Nanobody recognition of an acylphosphatase from Rhodobacterales

The nanobody covered a patch of this acylphosphatase where a helix lay beside beta strands. The surface combined nonpolar side chains, acidic and basic groups, and backbone available for hydrogen bonding. All structures and effects on binding described here were computed, and however reasonable they seem, none was measured.

Target sequence: MTTVAMKARVTGRVQGVAFRTWARAEALRHGLTGWVRNEPDGSVRALLMGPSDSVADMVRHMGRGPGAASVKDVLTERTDPDPGISGFSITG

Starting nanobody: QVQLVESGGGLVQAGGSLRLSCAVSGRTFSIYEIGWFRQAPGKEREFVAGISWSSGSPYVADSAKGRFTISRDNAKNSVYLQMDSLKPEDTALYYCAAGVGSVRRENYSDKQYLYWGQGTQVTVSS

Here is the predicted structure of the unmutated complex.
């Protein structure tokens, strides 16, 4: 099993549009662990951990977001898995 | 697992052309972004071309602009790099890679690419 960890930064009109609630539900559907949070600069950041295909598909879905969102970019970077995280939570 | 197989490299005289192919498994082709990188001896690996999944527009690095064209064939799960007007400076090992997220000039980092092919050698003689 190929487990990867990716940090993502989602830009555009992505706050105040139920993005984090949508993202949590979508991540759980993909079997992912990690977190999602709003940032002061208007972006949404996430840590996505799990099978590489599930992470890739999750990021592709984040490019659309929930219906009220208008996503410009999903910028990603591979990182080391965080073994202290279980589940998928909204952290801010 | 993700599979990326490059082909089409070789020895060519300056001014010539080559077409590189990257064959990708069907599932990988549908969910990852595929791009091309190259690495010359003693140099860092550099981005050559990719296609943004968000805008659908191709990106070609400045060093190759006007000479290289990237294209996708969804029916064959393949990505092509057409290289025209080749220069000795284009000599390098060319890799295709499978990545995640948006592809932009200021943000095409090798850290967004999870899988890499073995590479195909392109040698341009003067």
């Amino acid at each position: 099993m190929t487990t990867v960890a990716m940090k993502a930064r989602v830009t555009g009109r992505v706050q105040g549009v139920a993005f984090r609630t949508w993202a949590r539900a979508e991540a759980l559907r993909h079997g992912l662990t990690g977190w999602v949070r709003n940032e002061p600069d208007g972006s949404v950041r996430a840590l996505l951990m799990g099978p590489s295909d599930s992470v890739a598909d999750m990021v592709r879905h984040m490019g659309r977001g929930p219906g009220a969102a208008s996503v410009k970019d999903v910028l990603t970077e591979r990182t080391d898995p965080d073994p202290g995280i279980s589940g998928f939570s909204i952290t801010g | 697992q993700v599979q990326l197989v490059e082909s089409g490299g070789g020895l060519v005289q300056a001014g010539g052309s080559l077409r590189l192919s990257c064959a990708v498994s069907g599932r990988t082709f549908s969910i990852y972004e595929i791009g091309w990188f190259r690495q010359a001896p003693g140099k860092e690996r550099e981005f050559v071309a990719g296609i943004s999944w968000s805008s659908g527009s191709p990106y070609v690095a400045d060093s190759a602009k006007g000479r290289f064209t990237i294209s996708r064939d969804n029916a064959k799960n393949s990505v092509y790099l057409q290289m025209d007007s080749l220069k000795p400076e284009d000599t390098a090992l060319y890799y295709c890679a499978a990545g995640v997220g948006s592809v932009r000039r200021e943000n095409y980092s090798d850290k967004q690419y999870l899988y890499w092919g073995q590479g195909t050698q392109v040698t341009v003689s003067s």

Residues are numbered sequentially along each chain, not by an antibody scheme, and all mutations were in the binder. At the start, R27, I31 and Y32 of the binder's CDR1 loop met the target helix around D53. In CDR3, V100 rested on target M6, A56 and V59, L114 lay against M6 and R78, and S102 and K111 formed backbone hydrogen bonds with the strand residues V74 and R78, respectively.

1. The first design combined S54A in CDR2 with G101L in CDR3. S54 had no stable contact, while G101 grazed target V59, V74 and T76. The design was predicted to bind far worse than the start, which remained the running best. No reliable bound arrangement emerged. Leucine may have been too large for the space at 101, although the mutations were not separated.

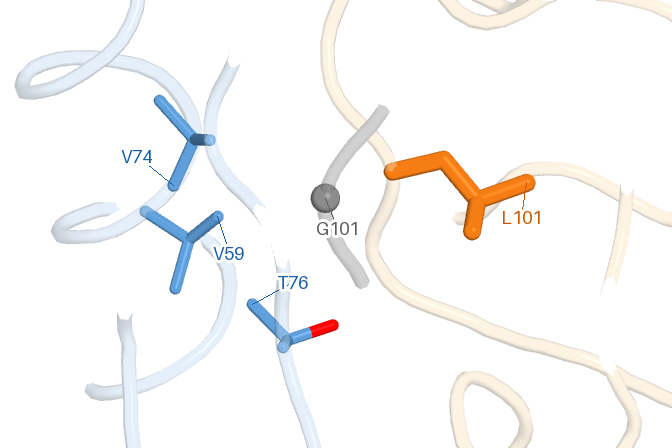
G101L beside target V59, V74 and T76, with the old side chain in gray, the new one in orange and target residues in blue. Only one of the repeated predictions is pictured each time, with dashes for its possible hydrogen bonds; the text counts only contacts that most of the models share.

2. G101L was next combined with R27G and S30M in CDR1. R27 had formed a salt bridge with target D53, and S30 had lightly touched R60. The predicted effect was strongly negative, and again the binder could not be placed with confidence. Suspicion fell on G101L, the mutation shared with the previous design.

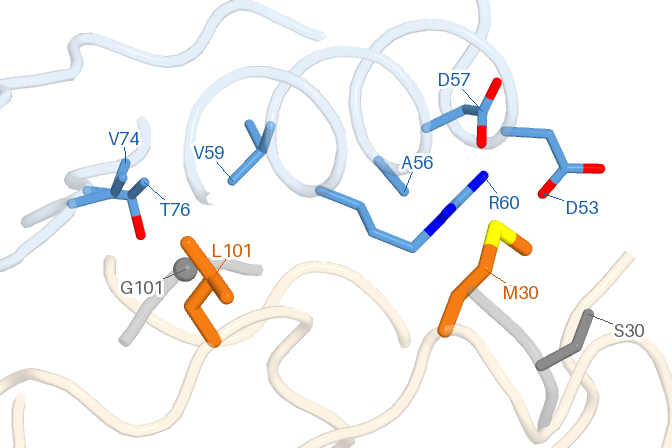
G101L and S30M with target D53, A56, D57, V59, R60, V74 and T76.

3. This design carried S30R in CDR1 with E106G and K111R in CDR3. S30 had brushed target R60, E106 had no lasting contact, and K111 had rested on E77 while pairing with the R78 backbone. The mutations were predicted to boost binding and were carried forward. R30 lay against target D53 and A56 and formed salt bridges with D53 and D57, while binder R27 let go of D53. R111 kept the lysine's contacts and added a hydrogen bond to the R78 backbone. Matching a positive charge to the acidic helix plausibly helped, but no mutation could be credited alone.

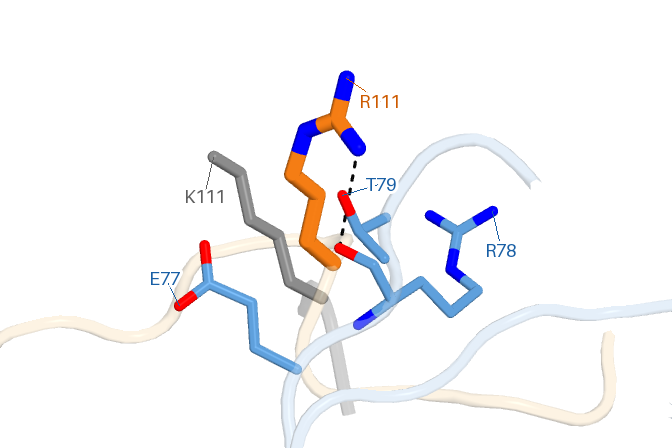
K111R beside target E77, R78 and T79.

4. V103S and Q112E changed CDR3 residues at the fringe of the interface, V103 just reaching target L75, and Q112 just reaching T76 and E77. The design was predicted to bind far worse than the running best. S103 grazed target D73, E112 leaned on T76, and the binder shifted, losing the packing of F29 on R60 and of R30 on D53. A new negative charge near target E77 may have contributed, as may the loss of the nonpolar valine.

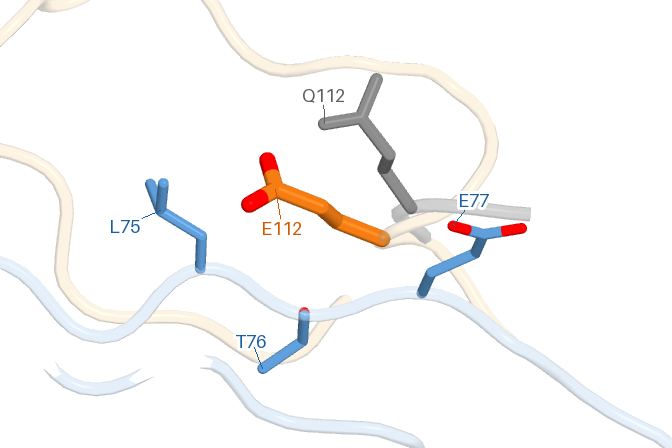
Q112E with target L75, T76 and E77.

5. F29E replaced a CDR1 phenylalanine that lay against target R60. Predicted binding was essentially unchanged, and the mutation was not kept. Glutamate also lay against R60, suggesting that this contact did not require an aromatic ring. Elsewhere, binder R27 came near the like charge of R60, and binder D110 lost a salt bridge with target R78.

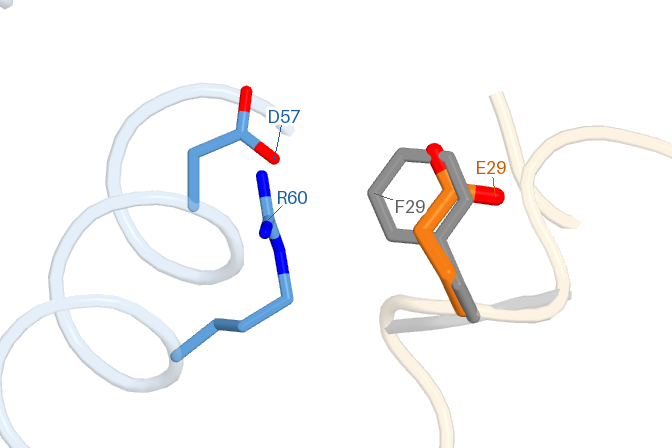
F29E near target D57 and R60.

6. R30K in CDR1 was paired with Y115V in CDR3. R30 had bridged target D53 and D57, while Y115 had hydrogen-bonded to D53 and rested on A56. The pair was predicted to diminish binding greatly. Lysine preserved the salt bridges, whereas valine made no persistent contact. The tyrosine was thus the likelier loss, since valine has neither its reach nor its hydroxyl, though neither mutation was tried alone.

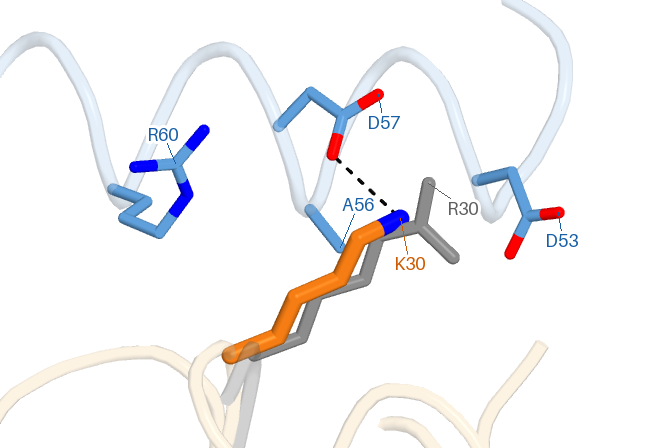
R30K with target D53, A56, D57 and R60.

7. R111Y altered the CDR3 arginine that lay on target E77 and hydrogen-bonded to the backbone of R78. The predicted effect was negative. Tyrosine retained the backbone pairing but gave up the other contacts, and the salt bridge from binder D110 to R78 disappeared. A flexible, positive side chain probably suited the neighborhood of the acidic E77 better than a neutral ring.

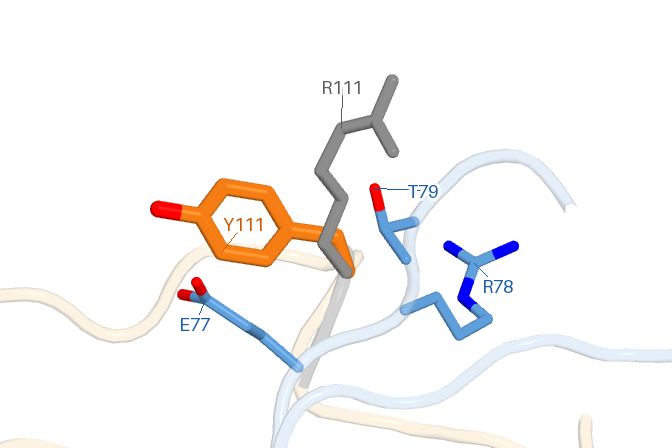
R111Y beside target E77, R78 and T79.

8. F29E returned, now with Y32Q, also in CDR1. In the running best, F29 touched target R60, and Y32 no longer had a stable partner. This design was predicted to bind better and became the running best. E29 stayed against R60, Q32 made no lasting contact, and binder L114 reached target A56. Because F29E alone had been neutral, the gain appeared to depend on Y32Q, by itself or together with E29. The contacts at those positions did not explain it.

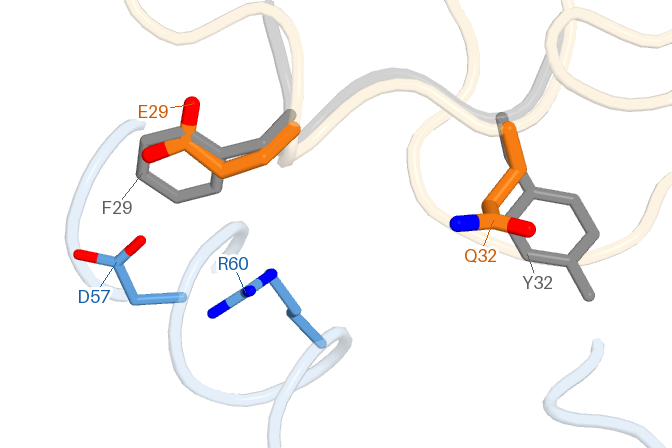
F29E and Y32Q with target D57 and R60.

9. R27H and E29S in CDR1 were combined with S102I in CDR3. R27 had skimmed target D57, E29 had leaned on R60, and S102 had hydrogen-bonded to D73 and paired with the V74 backbone. Predicted binding stayed about level, so the running best stood. H27 had no regular partner, and S29 only brushed R60. I102 lost the hydrogen bond to D73 but still lay against it and kept the backbone pairing, hinting that the serine hydroxyl was dispensable.

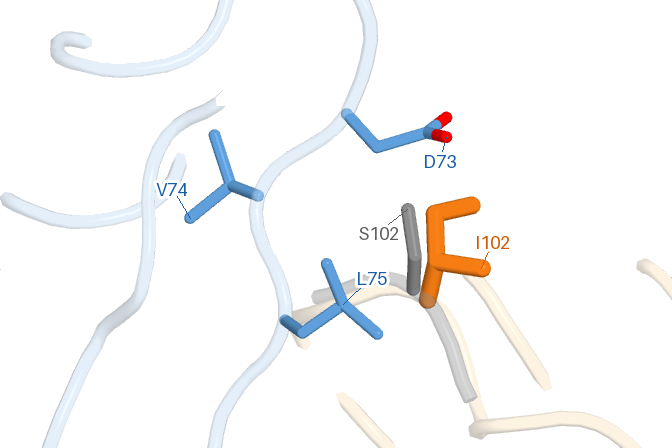
S102I alongside target D73, V74 and L75.

10. G101D, Y113R and L114P all fell in CDR3. G101 had slight contact with target V59, V74 and T76, as did Y113 with R78, while L114 nestled against V4, M6, S52 and A56. The design was predicted to bind far worse and yielded no dependable model of the complex. A carboxylate crowded in at 101, a positive charge near target R78 and a proline constraining the backbone were all possible causes.

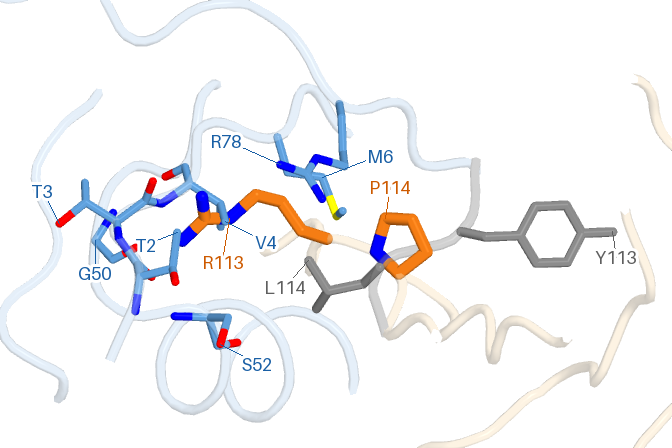
L114P and Y113R, with the variant laid onto the earlier design's pose, near target residues including V4, M6, S52 and R78.

11. R27G alone removed a CDR1 side chain that by now only grazed target D57. The predicted effect was positive, and the mutation joined the running best. G27 made no stable contact, but binder L114 traded target A56 for R78, and Y115 gained a hydrogen bond to the S52 backbone. Shedding a largely idle arginine may have let the binder settle differently, though no contact at 27 accounted for the gain.

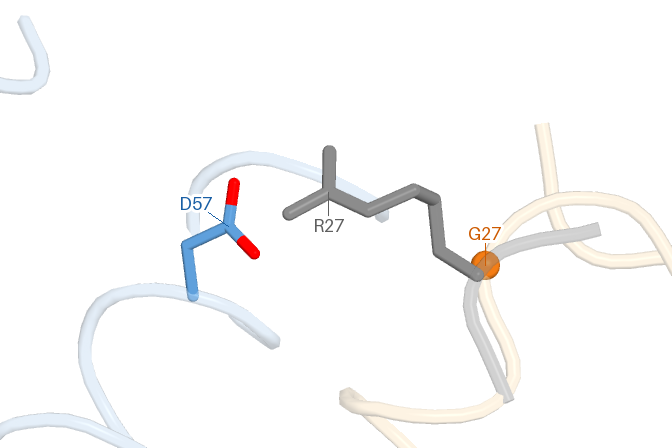
R27G near target D57.

12. S102L replaced the CDR3 serine that hydrogen-bonded to target D73 and the V74 backbone. The design was predicted to bind about as well as the running best and was not adopted. Leucine preserved the backbone pairing and lay across D73 and L75. The added nonpolar contact may have offset the lost hydrogen bond to D73.

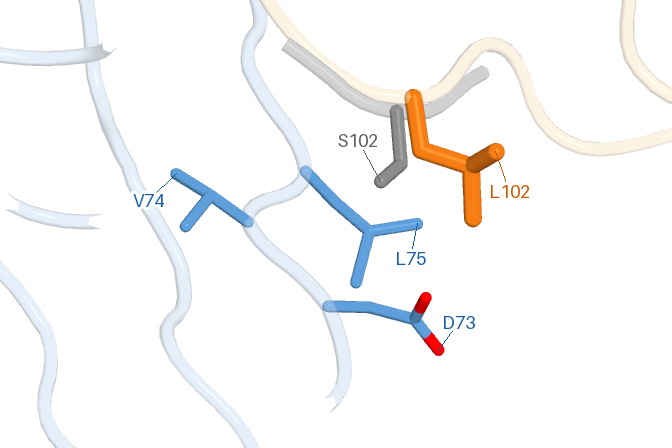
S102L with target D73, V74 and L75.

13. S102T was joined by L114Y in CDR3. S102 had engaged target D73 and V74, and L114 had fitted among V4, M6, S52 and R78. Together they were predicted to diminish binding sharply. Threonine kept the serine's contacts and added L75. Tyrosine extended to V55 and A56 and hydrogen-bonded to the S52 backbone, while binder Y115 lost its own bond there. Given the tolerance at 102, the bulkier residue at 114 was the likelier cause, although its broader contacts gave little sign of a penalty.

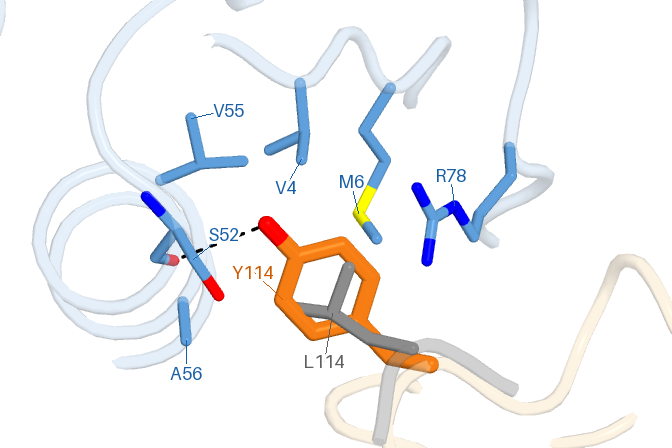
L114Y among target V4, M6, S52, V55, A56 and R78.

14. D110G removed a CDR3 aspartate that held target R78 through a salt bridge and a backbone hydrogen bond. The predicted effect was neutral, and D110 stayed. Glycine lost those contacts, and binder Y113 lost its backbone bond to R78. However, framework R45 no longer sat close to the like charge of R78, and that relief may have balanced the losses.

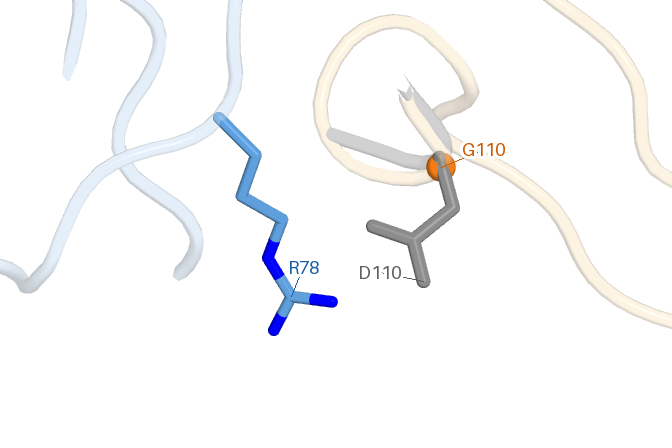
D110G beside target R78.

15. Q32F put an aromatic ring at a CDR1 position with no persistent target contact. Predicted binding was much the same, and glutamine was retained. Phenylalanine found no partner either, which suggested that the earlier gain with Y32Q was not simply a matter of removing a ring.

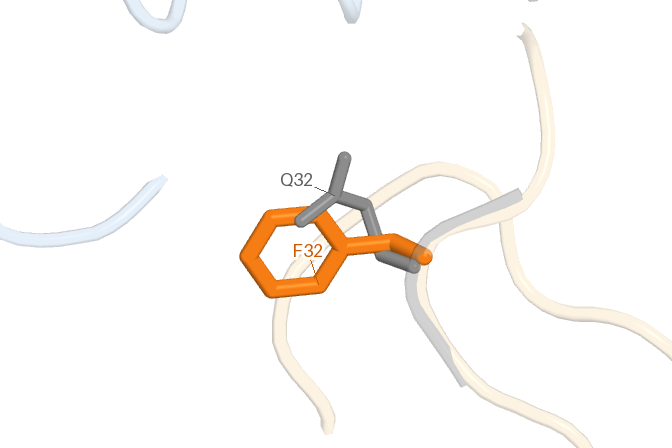
Q32F, with no target residue close enough to be drawn.

16. G101V changed only the CDR3 glycine that skimmed target V59, V74 and T76. The design was predicted to bind far worse. Valine pressed on T76, while the neighboring binder residue S102 lost its hold on D73 and E29 left R60. This isolated mutation suggested that the loop ran too close to the target to accommodate a branched side chain.

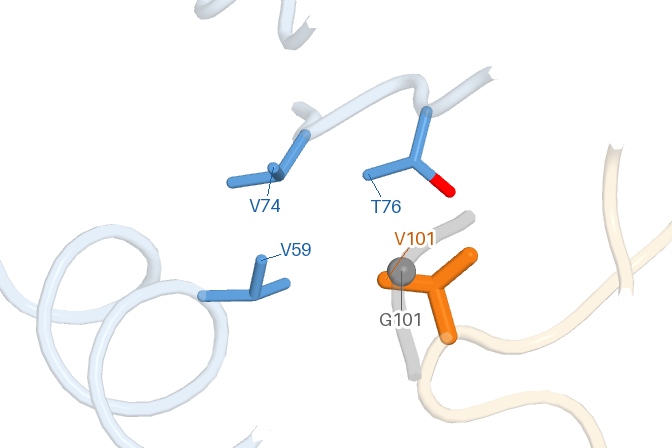
G101V with target V59, V74 and T76.

17. G101K and S102Y changed that same glycine and the adjacent serine, which had bonded to target D73 and V74. The predicted effect was strongly negative. Lysine lay against V59 and V74, but Y102 kept no stable contact, even through its backbone, and binder E29 again left R60. Bulk at 101 probably pushed the loop off the strand, although the tyrosine could have contributed.

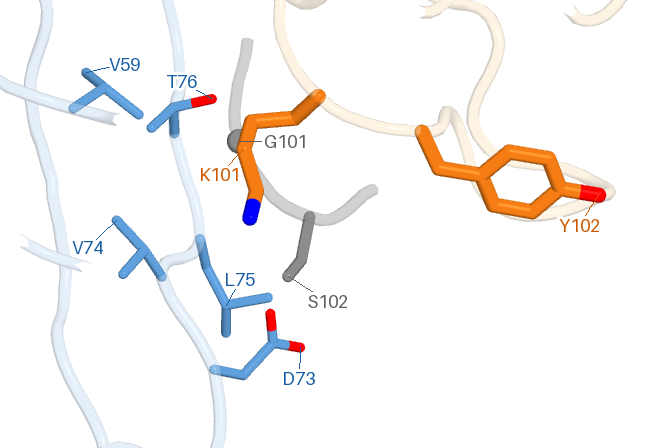
G101K and S102Y with target V59, D73, V74, L75 and T76.

18. S102V exchanged the serine facing target D73 and V74 for a small nonpolar residue. The design was predicted to bind about equally well and was not kept. Valine touched D73 and L75 and maintained the V74 backbone pairing, while binder D110 lost its bonds to R78. As with isoleucine and leucine, the backbone seemed to matter more than the hydroxyl.

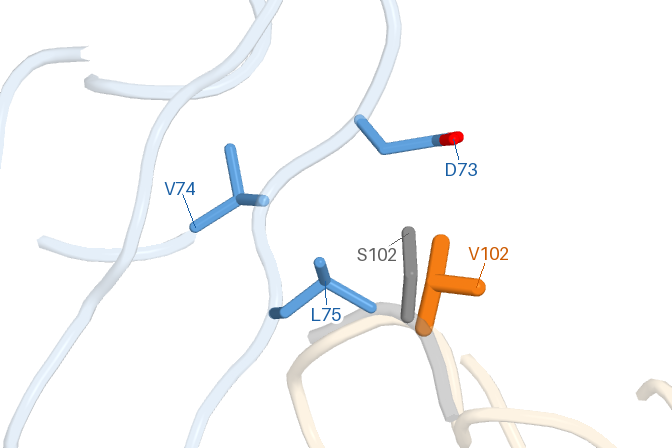
S102V alongside target D73, V74 and L75.

The best design overall was design 11, which carried R27G, F29E, S30R, Y32Q, E106G and K111R. It was predicted to bind far better than the starting nanobody, and its interface was modelled with confidence.

Final sequence: QVQLVESGGGLVQAGGSLRLSCAVSGGTERIQEIGWFRQAPGKEREFVAGISWSSGSPYVADSAKGRFTISRDNAKNSVYLQMDSLKPEDTALYYCAAGVGSVRRGNYSDRQYLYWGQGTQVTVSS

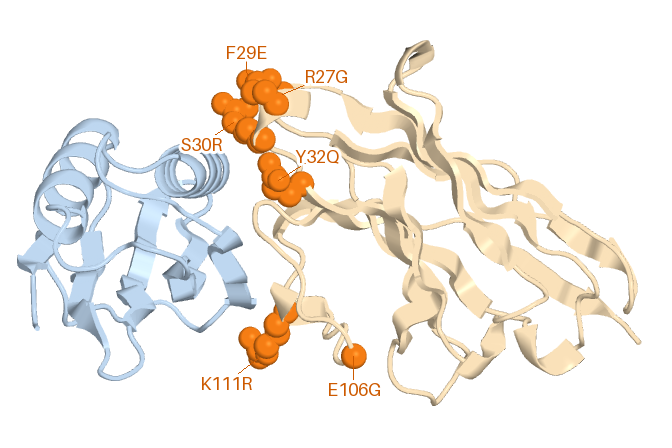
The whole final complex, with the target in pale blue, the binder in pale orange and side chains that differ from the start as orange spheres.

On the target helix, the predictions favored a positive side chain at binder position 30, facing D53 and D57, and tyrosine at 115, reaching S52, D53 and A56. Binder V100, never varied, covered target A56 and V59, while leucine at 114 suited V4 and M6. Along the strand, they favored glycine at 101, backbone pairing from 102 to V74 and from 111 to R78, and arginine over tyrosine at 111, beside E77. The preferences at 30, 114 and 115 were inferred from combined mutations and were less certain.

Binder position 102 accepted serine or an aliphatic residue, 29 accepted phenylalanine or glutamate, and the salt bridge from 110 appeared optional. Glycine at 27 and glutamine at 32 accompanied predicted gains without steady contact. The predictions argued against shortening Y115, placing proline or tyrosine at 114, and combining V103S with Q112E. Most consistently, they argued against replacing G101, since every design that did so was predicted to bind far worse.